Side-chain changes in an antibody Fv against a DUF6455 family protein

The target was a DUF6455 family protein from Ruegeria: MPVITNSMRQPDQLPVMAKALDVNLEQAVIDGKIHNFQRHDAAFRCQKCSEKPACETWLANNRVGAAKTPNYCRNKVLLEELRIG

The starting Fv, with heavy (HC) and light (LC) chains each numbered sequentially: VH: QVQLVQSGAEVKETGESLNISCKVSGNSDDYNVISWVRQMPGNGLEWMGRILLETSFKNYRPSFQGHVTISADKSTSTAYLQWRSLKASDTAMYYCARNPFDPNDDNDDKYYLDIWGQGTMVTVSS VL: EIVMTQSPLTLPVTPGAPASISCRSSQSFRRRNIRTTLDWYLQKPGQSPQLLIYLISNRASGVPDRFSGSGSGTDFTLKISRVEAEDVGVYYCMQGGEYFDFGQGTRLEIK

Here is the predicted structure of the unmutated complex.
């Protein structure tokens, strides 16, 4: 099976954004709240996101305890719903 | 305009291998998610698994994991369903179907199957 | 794993009459997945399944307004206000949450 190399970089922002909202995506999969493909789809949205510089700036100021993602976040619905429930 | 075109019907014997295909044709984007669905004779629909063509990331219904292999060739926009050793109980119609997927869309509830292939009938005799 | 139970399994209908198909899930979608959906498919005789209703109540492109979907929690309903001959086939509900679990199907027949 081919191994994904460093040349196929994954964006790091998804775990950081989740942590900002006090959401643990890996635990959400373990708890059965989402399926692993939903986590993979979310990571892929971040990989293709055009707002990465704005996201980095926002995350630098919102490391924990945020109630909502920025309005442009492609994972807004997923993360905010997980934060509530 | 987007169509899923499946490979033709197969008549096989128990123990043979098989690879059936589902090609995405028409004006589609590169972010297709293809599911495989089995329909045994006289029975309902069973989701088997899915694959995101862009990354080849796949998920199986647990009861199918280890019994079939789902794969993709991104360069031809084609998904595959493969058996190493067919059983008579594999006799069924097999559909591929597409989930909408756009990584720029923040709507994360699009798991419905909006486009279906024509089906591939697989008949396995003992 | 969620079991989707449809009723009735066979539904004979006089042309022009209304029809109603029930779909019940074994568990509330919200208890298992925060992002579950409920969709309806029609498989006409000799054809592939086709999407009718997505996200509980939205009609797919080209689906007549005589089809409507509703429901919440564990109970969902597909309604056809006036059945036509072209509506004959098997109707499936499907939950798009943890796995894609289809109901067993409801065969709509013209009597």
């Amino acid at each position: 099976m081919p191994v994904i190399t460093n040349s196929m970089r994954q964006p790091d922002q998804l775990p950081v954004m989740a942590k900002a909202l006090d959401v643990n995506l890996e635990q959400a999969v373990i708890d059965g709240k989402i399926h692993n493909f939903q986590r993979h789809d979310a990571a892929f949205r971040c990989q293709k996101c055009s707002e990465k510089p704005a996201c980095e700036t926002w995350l630098a100021n919102n490391r924990v305890g945020a109630a909502k993602t920025p309005n442009y976040c492609r994972n807004k619905v997923l993360l905010e719903e997980l934060r509530i429930g | 305009q987007v169509q899923l075109v499946q490979s033709g019907a197969e008549v096989k014997e128990t123990g043979e291998s098989l690879n059936i295909s589902c090609k995405v044709s028409g004006n589609s984007d590169d972010y297709n998610v293809i599911s495989w669905v089995r329909q045994m004779p006289g029975n309902g629909l069973e989701w088997m698994g899915r694959i995101l063509l862009e990354t080849s990331f796949k998920n199986y219904r647990p009861s199918f994991q280890g019994h079939v292999t789902i794969s993709a060739d991104k360069s031809t926009s084609t998904a595959y369903l493969q058996w190493r050793s067919l059983k008579a109980s594999d006799t069924a119609m097999y559909y591929c179907a597409r989930n909408p997927f756009d990584p720029n869309d923040d709507n994360d509830d699009k798991y419905y199957l909006d486009i279906w292939g024509q089906g591939t009938m697989v008949t396995v005799s003992s | 794993e969620i079991v989707m139970t449809q009723s009735p399994l066979t539904l004979p209908v006089t042309p022009g009459a209304p029809a109603s198909i029930s779909c019940r899930s074994s568990q509330s979608f919200r208890r298992r997945n925060i992002r579950t959906t409920l969709d309806w498919y029609l498989q006409k005789p000799g054809q592939s399944p086709q999407l009718l209703i997505y996200l509980i109540s939205n009609r797919a492109s080209g689906v007549p307004d005589r089809f409507s979907g509703s429901g919440s929690g564990t109970d969902f309903t597909l309604k056809i206000s006036r059945v036509e001959a072209e509506d004959v086939g098997v109707y499936y509900c499907m939950q798009g949450g943890e796995y894609f679990d289809f109901g067993q199907g409801t065969r709509l027949e013209i009597k």

All structures, and every gain, loss or preservation of binding, were computed rather than measured.

The first variant carried HC D106A, in CDR-H3, where the aspartate had packed against target R74. It was predicted to bind more tightly than the starting design and became the parent. Alanine kept the contact, while HC N104 gained packing on R74 and LC E98 a hydrogen bond to target H35. The aspartate had formed no salt bridge with the arginine, so a small neutral residue may have filled the site at less cost in shedding water.

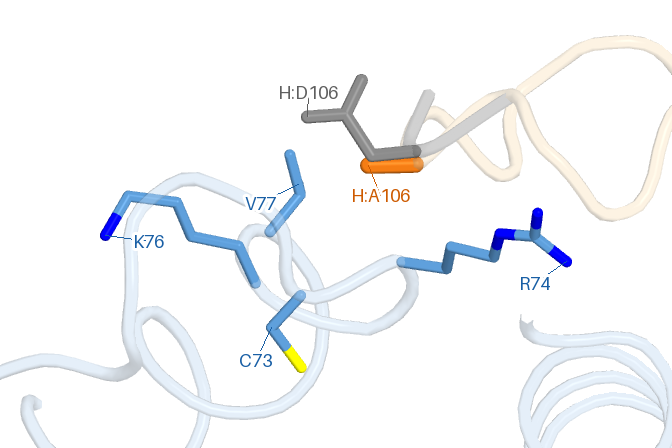
HC D106A beside target R74 and V77, with the old side chain gray, the new one orange and target residues blue. Throughout, dashed lines are the polar contacts of just the one model drawn; the text follows the consensus of the predictions, so the two can differ.

LC N33I replaced a CDR-L1 asparagine that hydrogen-bonded to the backbone of target E81 and lay against L82. Predicted affinity was essentially unchanged, and the parent was kept. Isoleucine packed on both residues, perhaps making up for the lost hydrogen bond with nonpolar contact.

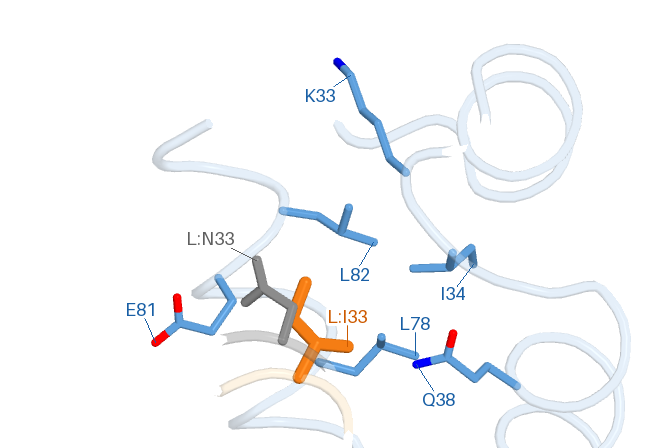
LC N33I near target E81 and L82, with the old binder laid onto the new pose.

In HC Y111W + LC G97K, the CDR-H3 tyrosine had rested on target F37, which the CDR-L3 glycine only grazed. The variant was a poorer predicted binder and was dropped. Tryptophan reached target H35, F37 and Q38, and lysine packed on H35 with a backbone hydrogen bond to it. The bond from LC E98 to H35 gave way to a backbone one. The added bulk may have disturbed this region, though neither change could be blamed individually.

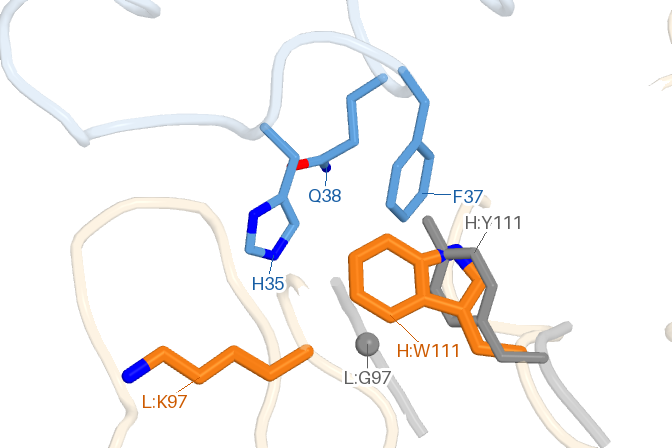
HC Y111W + LC G97K with target H35, F37 and Q38.

HC N104V removed a CDR-H3 amide that both hydrogen-bonded to and packed on target R74. This change was expected to reduce affinity. The variant could not be placed reliably on the target, but valine has no polar side-chain group and branches close to the backbone, either of which might have unsettled the loop beside the arginine.

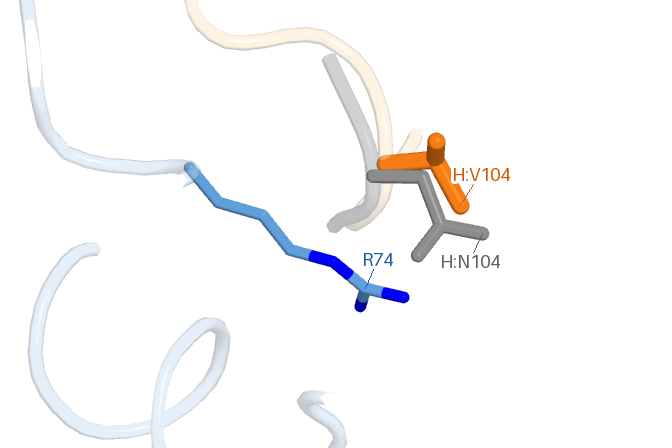
HC N104V next to target R74.

HC N59Y + HC F101Y altered a CDR-H2 asparagine that brushed target F37 and a CDR-H3 phenylalanine that packed on target D41 and F44. Predicted affinity was lower, and the binding geometry was uncertain. A new ring at HC 59 or an extra hydroxyl at HC 101 might have been hard to accommodate, but the two were not tested apart.

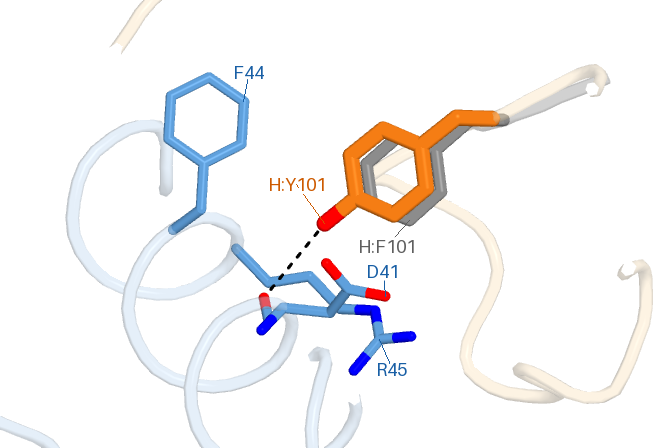
HC F101Y near target D41, F44 and R45.

Next came HC F57H + LC R35Y. The CDR-H2 phenylalanine had lain against target F37 and H40, and the CDR-L1 arginine had formed a salt bridge with target E81. The variant was expected to be a much weaker binder and yielded no dependable model. Histidine is smaller and more polar than phenylalanine, and tyrosine lacks arginine's charge, so either change could have contributed.

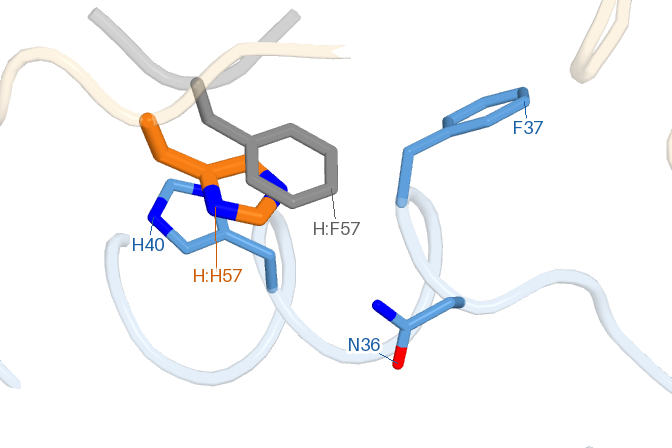
HC F57H beside target N36, F37 and H40.

HC R50D + HC L52I changed two CDR-H2 residues: an arginine that packed on target F37 and paired with D41, and a leucine that touched target F44. Predicted affinity fell sharply, and the pose was left in doubt. Putting a negative charge opposite D41 was a plausible cause, although the altered branching at HC 52 may also have mattered.

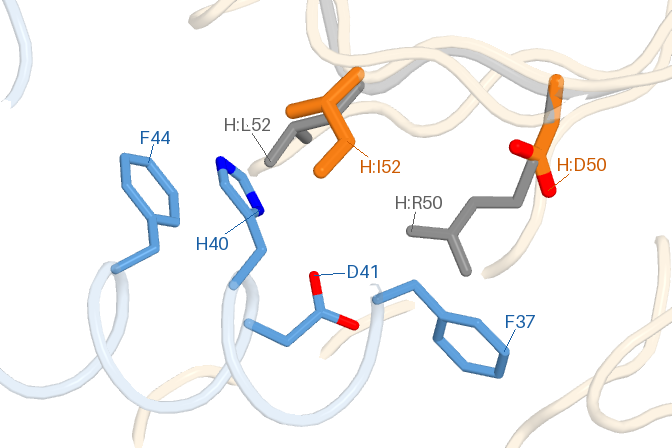
HC R50D + HC L52I near target F37, D41 and F44, with the variant laid onto the earlier design's pose.

HC D108L replaced a CDR-H3 aspartate that, in the parent, hydrogen-bonded to target Q38. The variant was predicted to bind about as well, and the parent stayed. Leucine packed on target L78. Elsewhere, HC D30, Y31 and V33 gained contacts with target K48, D41 and F37, respectively, while HC L52 and E54 left target F44 and HC T55 lost its hydrogen bond to target H40. Gains in CDR-H1 seemed to offset losses in CDR-H2.

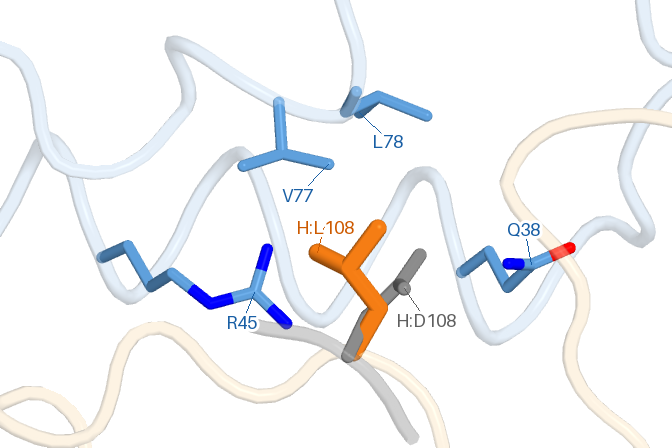
HC D108L among target Q38, R45, V77 and L78.

In HC E54K + HC F57L, the CDR-H2 glutamate had packed on target F44 and formed a salt bridge with K48, while the phenylalanine covered target F37 and H40. The pair was expected to reduce affinity greatly. Without a trustworthy pose, the likely explanations were repulsion between two lysines, loss of the aromatic ring, or both. Both variants lacking HC F57 had fared very poorly, but each also removed a salt bridge.

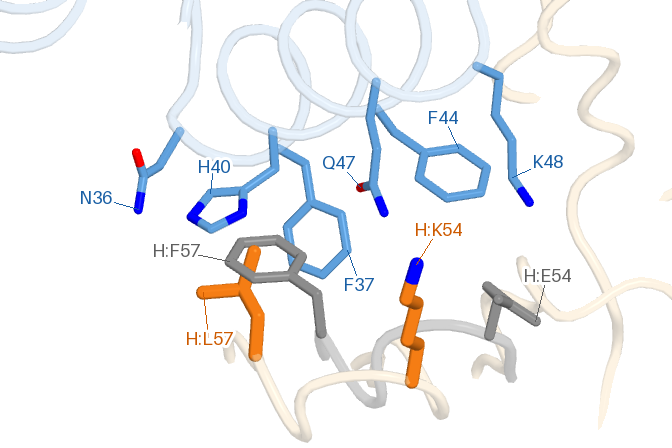
HC E54K + HC F57L with target F37, H40, F44 and K48.

LC R31N + LC R35N exchanged two CDR-L1 arginines, the first in light contact with target G32 and the second paired with target E81. The variant was predicted to bind more weakly, and its placement was unresolved. Short, neutral asparagine could not have reproduced the ion pair with E81, though the change at LC 31 may have shared in the effect.

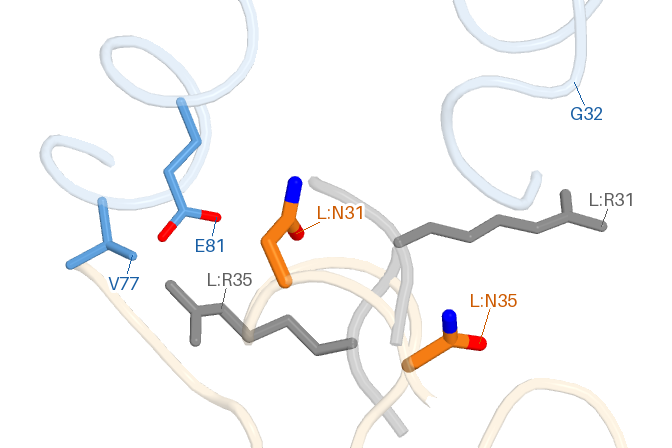
LC R31N + LC R35N near target G32 and E81, with the variant laid onto the earlier design's pose.

HC L52Y returned to the CDR-H2 leucine that packed on target F44. Predicted affinity was much higher, and this variant became the parent. Tyrosine spanned target H40, D41 and F44 and hydrogen-bonded to D41, while HC R50 lost its packing on target F37. The residue probably suited this mixed helical surface because it combined a broad ring for the aromatic neighbors with a hydroxyl for the carboxylate.

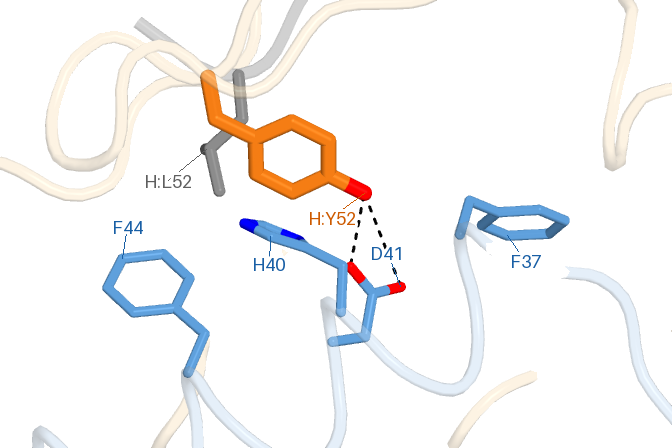
HC L52Y against target H40, D41 and F44.

LC E98H replaced the CDR-L3 glutamate that hydrogen-bonded to target H35 and packed on H35 and F37. It produced a far poorer predicted binder. Histidine retained only the packing on H35. HC R50 regained target F37, but HC Y52 no longer packed on target D41, and LC N33 and I34 lost contacts with target Q38 and I34. The glutamate's hydrogen bond may therefore have helped position the wider interface.

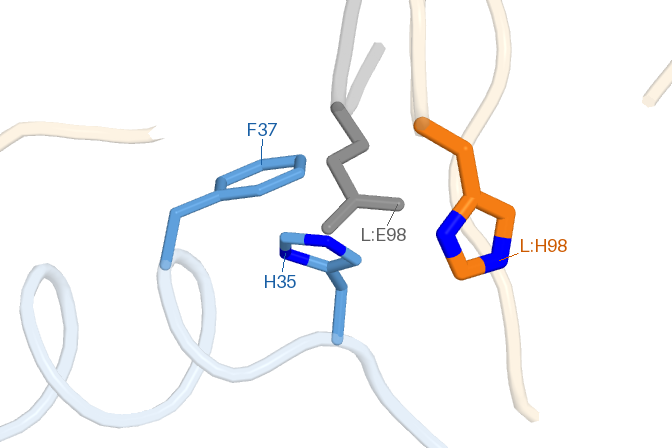
LC E98H beside target H35 and F37.

HC N107R altered a CDR-H3 residue with no consistent target contact. The change was expected to leave affinity much as it was, and it was not retained. Arginine only skimmed target R45, and LC R31 gained a hydrogen bond to the backbone of target G32. The position was probably too exposed for its side chain to matter much.

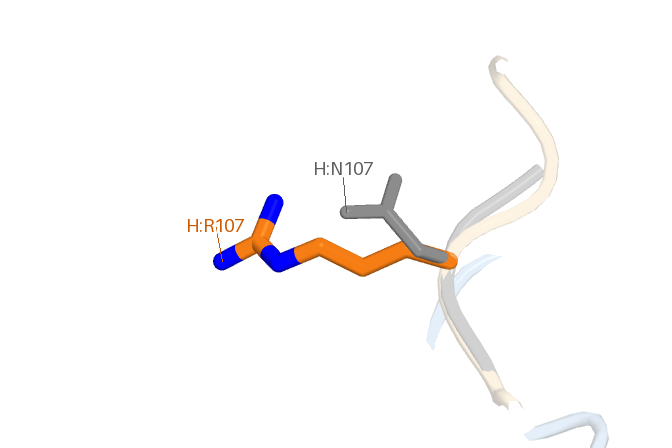
HC N107R, with no target residue close enough to be drawn.

HC A106S added a hydroxyl to the alanine resting on target R74. Predicted binding held level, so the parent remained. Serine packed on R74 without a new hydrogen bond, suggesting that either small neutral residue could serve.

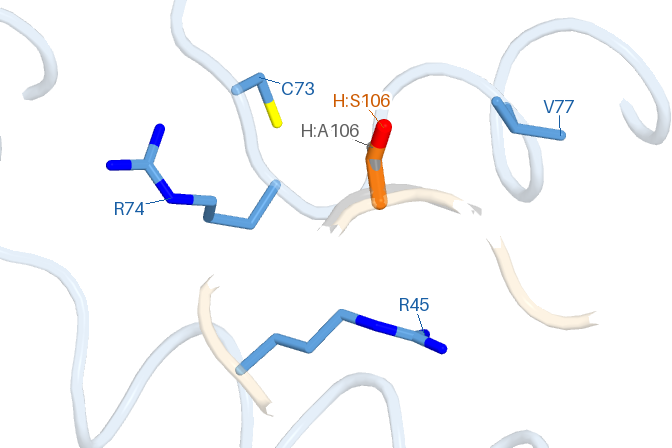
HC A106S near target R45, C73, R74 and V77.

HC Y31W enlarged a CDR-H1 ring that lay on target F44. The variant was a comparable predicted binder and was not taken forward. Tryptophan also packed on F44 and found no further partner, so its extra surface apparently went unused.

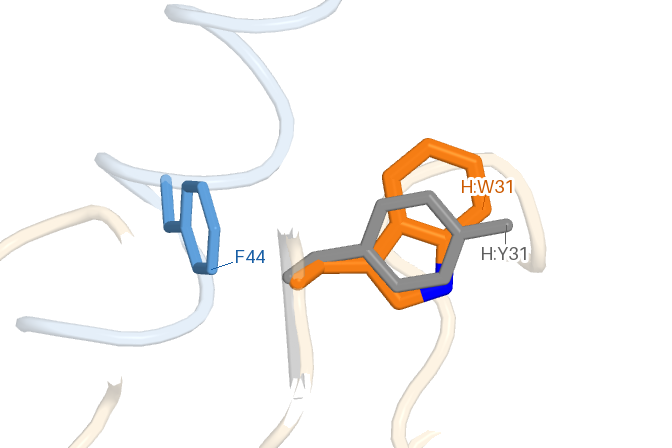
HC Y31W against target F44.

HC A106S + LC N33I combined two earlier changes. In the current parent, the alanine touched target R74, while the asparagine packed on target E81 and L82 and made a backbone hydrogen bond with Q38. The combination was expected to enhance affinity and was adopted. Serine stayed on R74, isoleucine made only slight contact with target H35, and HC Y111 gained a hydrogen bond to target D41. The contacts did not clearly explain the gain. Each change had been neutral alone, although LC N33I had been tested only before HC Y52 was present.

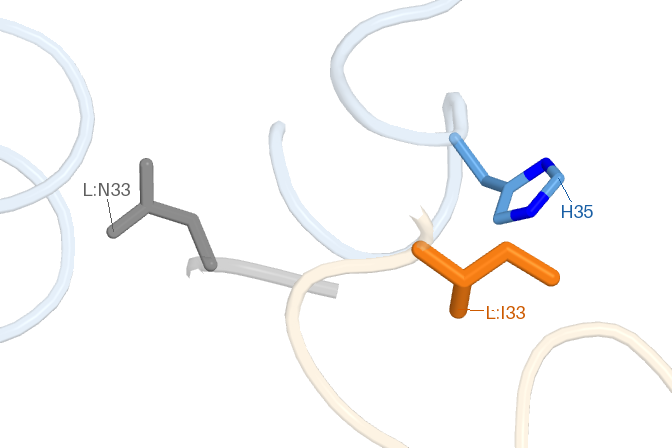
LC N33I near target H35, with the old binder laid onto the new pose.

This variant was the best overall. It differed from the start by HC L52Y + HC D106S + LC N33I, had a confidently modelled interface and was predicted to bind far more tightly: VH: QVQLVQSGAEVKETGESLNISCKVSGNSDDYNVISWVRQMPGNGLEWMGRIYLETSFKNYRPSFQGHVTISADKSTSTAYLQWRSLKASDTAMYYCARNPFDPNDSNDDKYYLDIWGQGTMVTVSS VL: EIVMTQSPLTLPVTPGAPASISCRSSQSFRRRIIRTTLDWYLQKPGQSPQLLIYLISNRASGVPDRFSGSGSGTDFTLKISRVEAEDVGVYYCMQGGEYFDFGQGTRLEIK

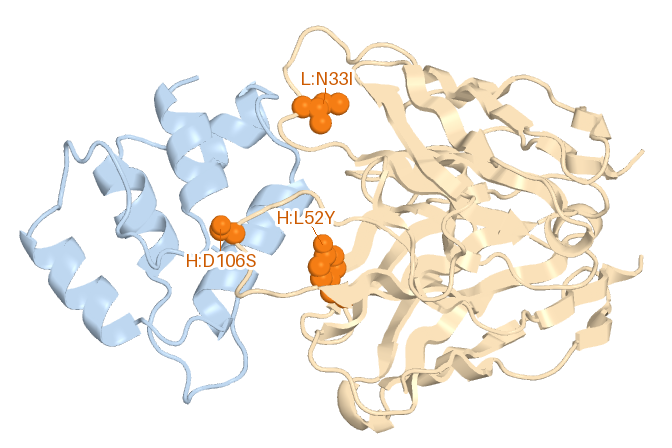
The final complex, with the target pale blue, the binder pale orange and side chains that differ from the start as orange spheres.

Overall, the predictions favored aromatic cover for the target helix bearing F37, H40, D41 and F44. Tyrosine at HC 52, which both packed there and hydrogen-bonded to D41, gave the largest predicted gain from one change, and HC Y31, F57, F101 and Y111 supplied the surrounding rings. At the edges, the predictions favored glutamate at LC 98 for target H35, and asparagine at HC 104 with a small neutral residue at HC 106 for target R74. Isoleucine at LC 33 helped only in combination.

Changes to avoid included LC E98H and HC N104V. Evidence from paired changes also argued, less firmly, against reversing the charges at HC 50 and 54, removing HC F57 or LC R35, and adding bulk near target H35 and F37. The substitutions tried at HC 31, 107 and 108 were tolerated but brought no predicted benefit.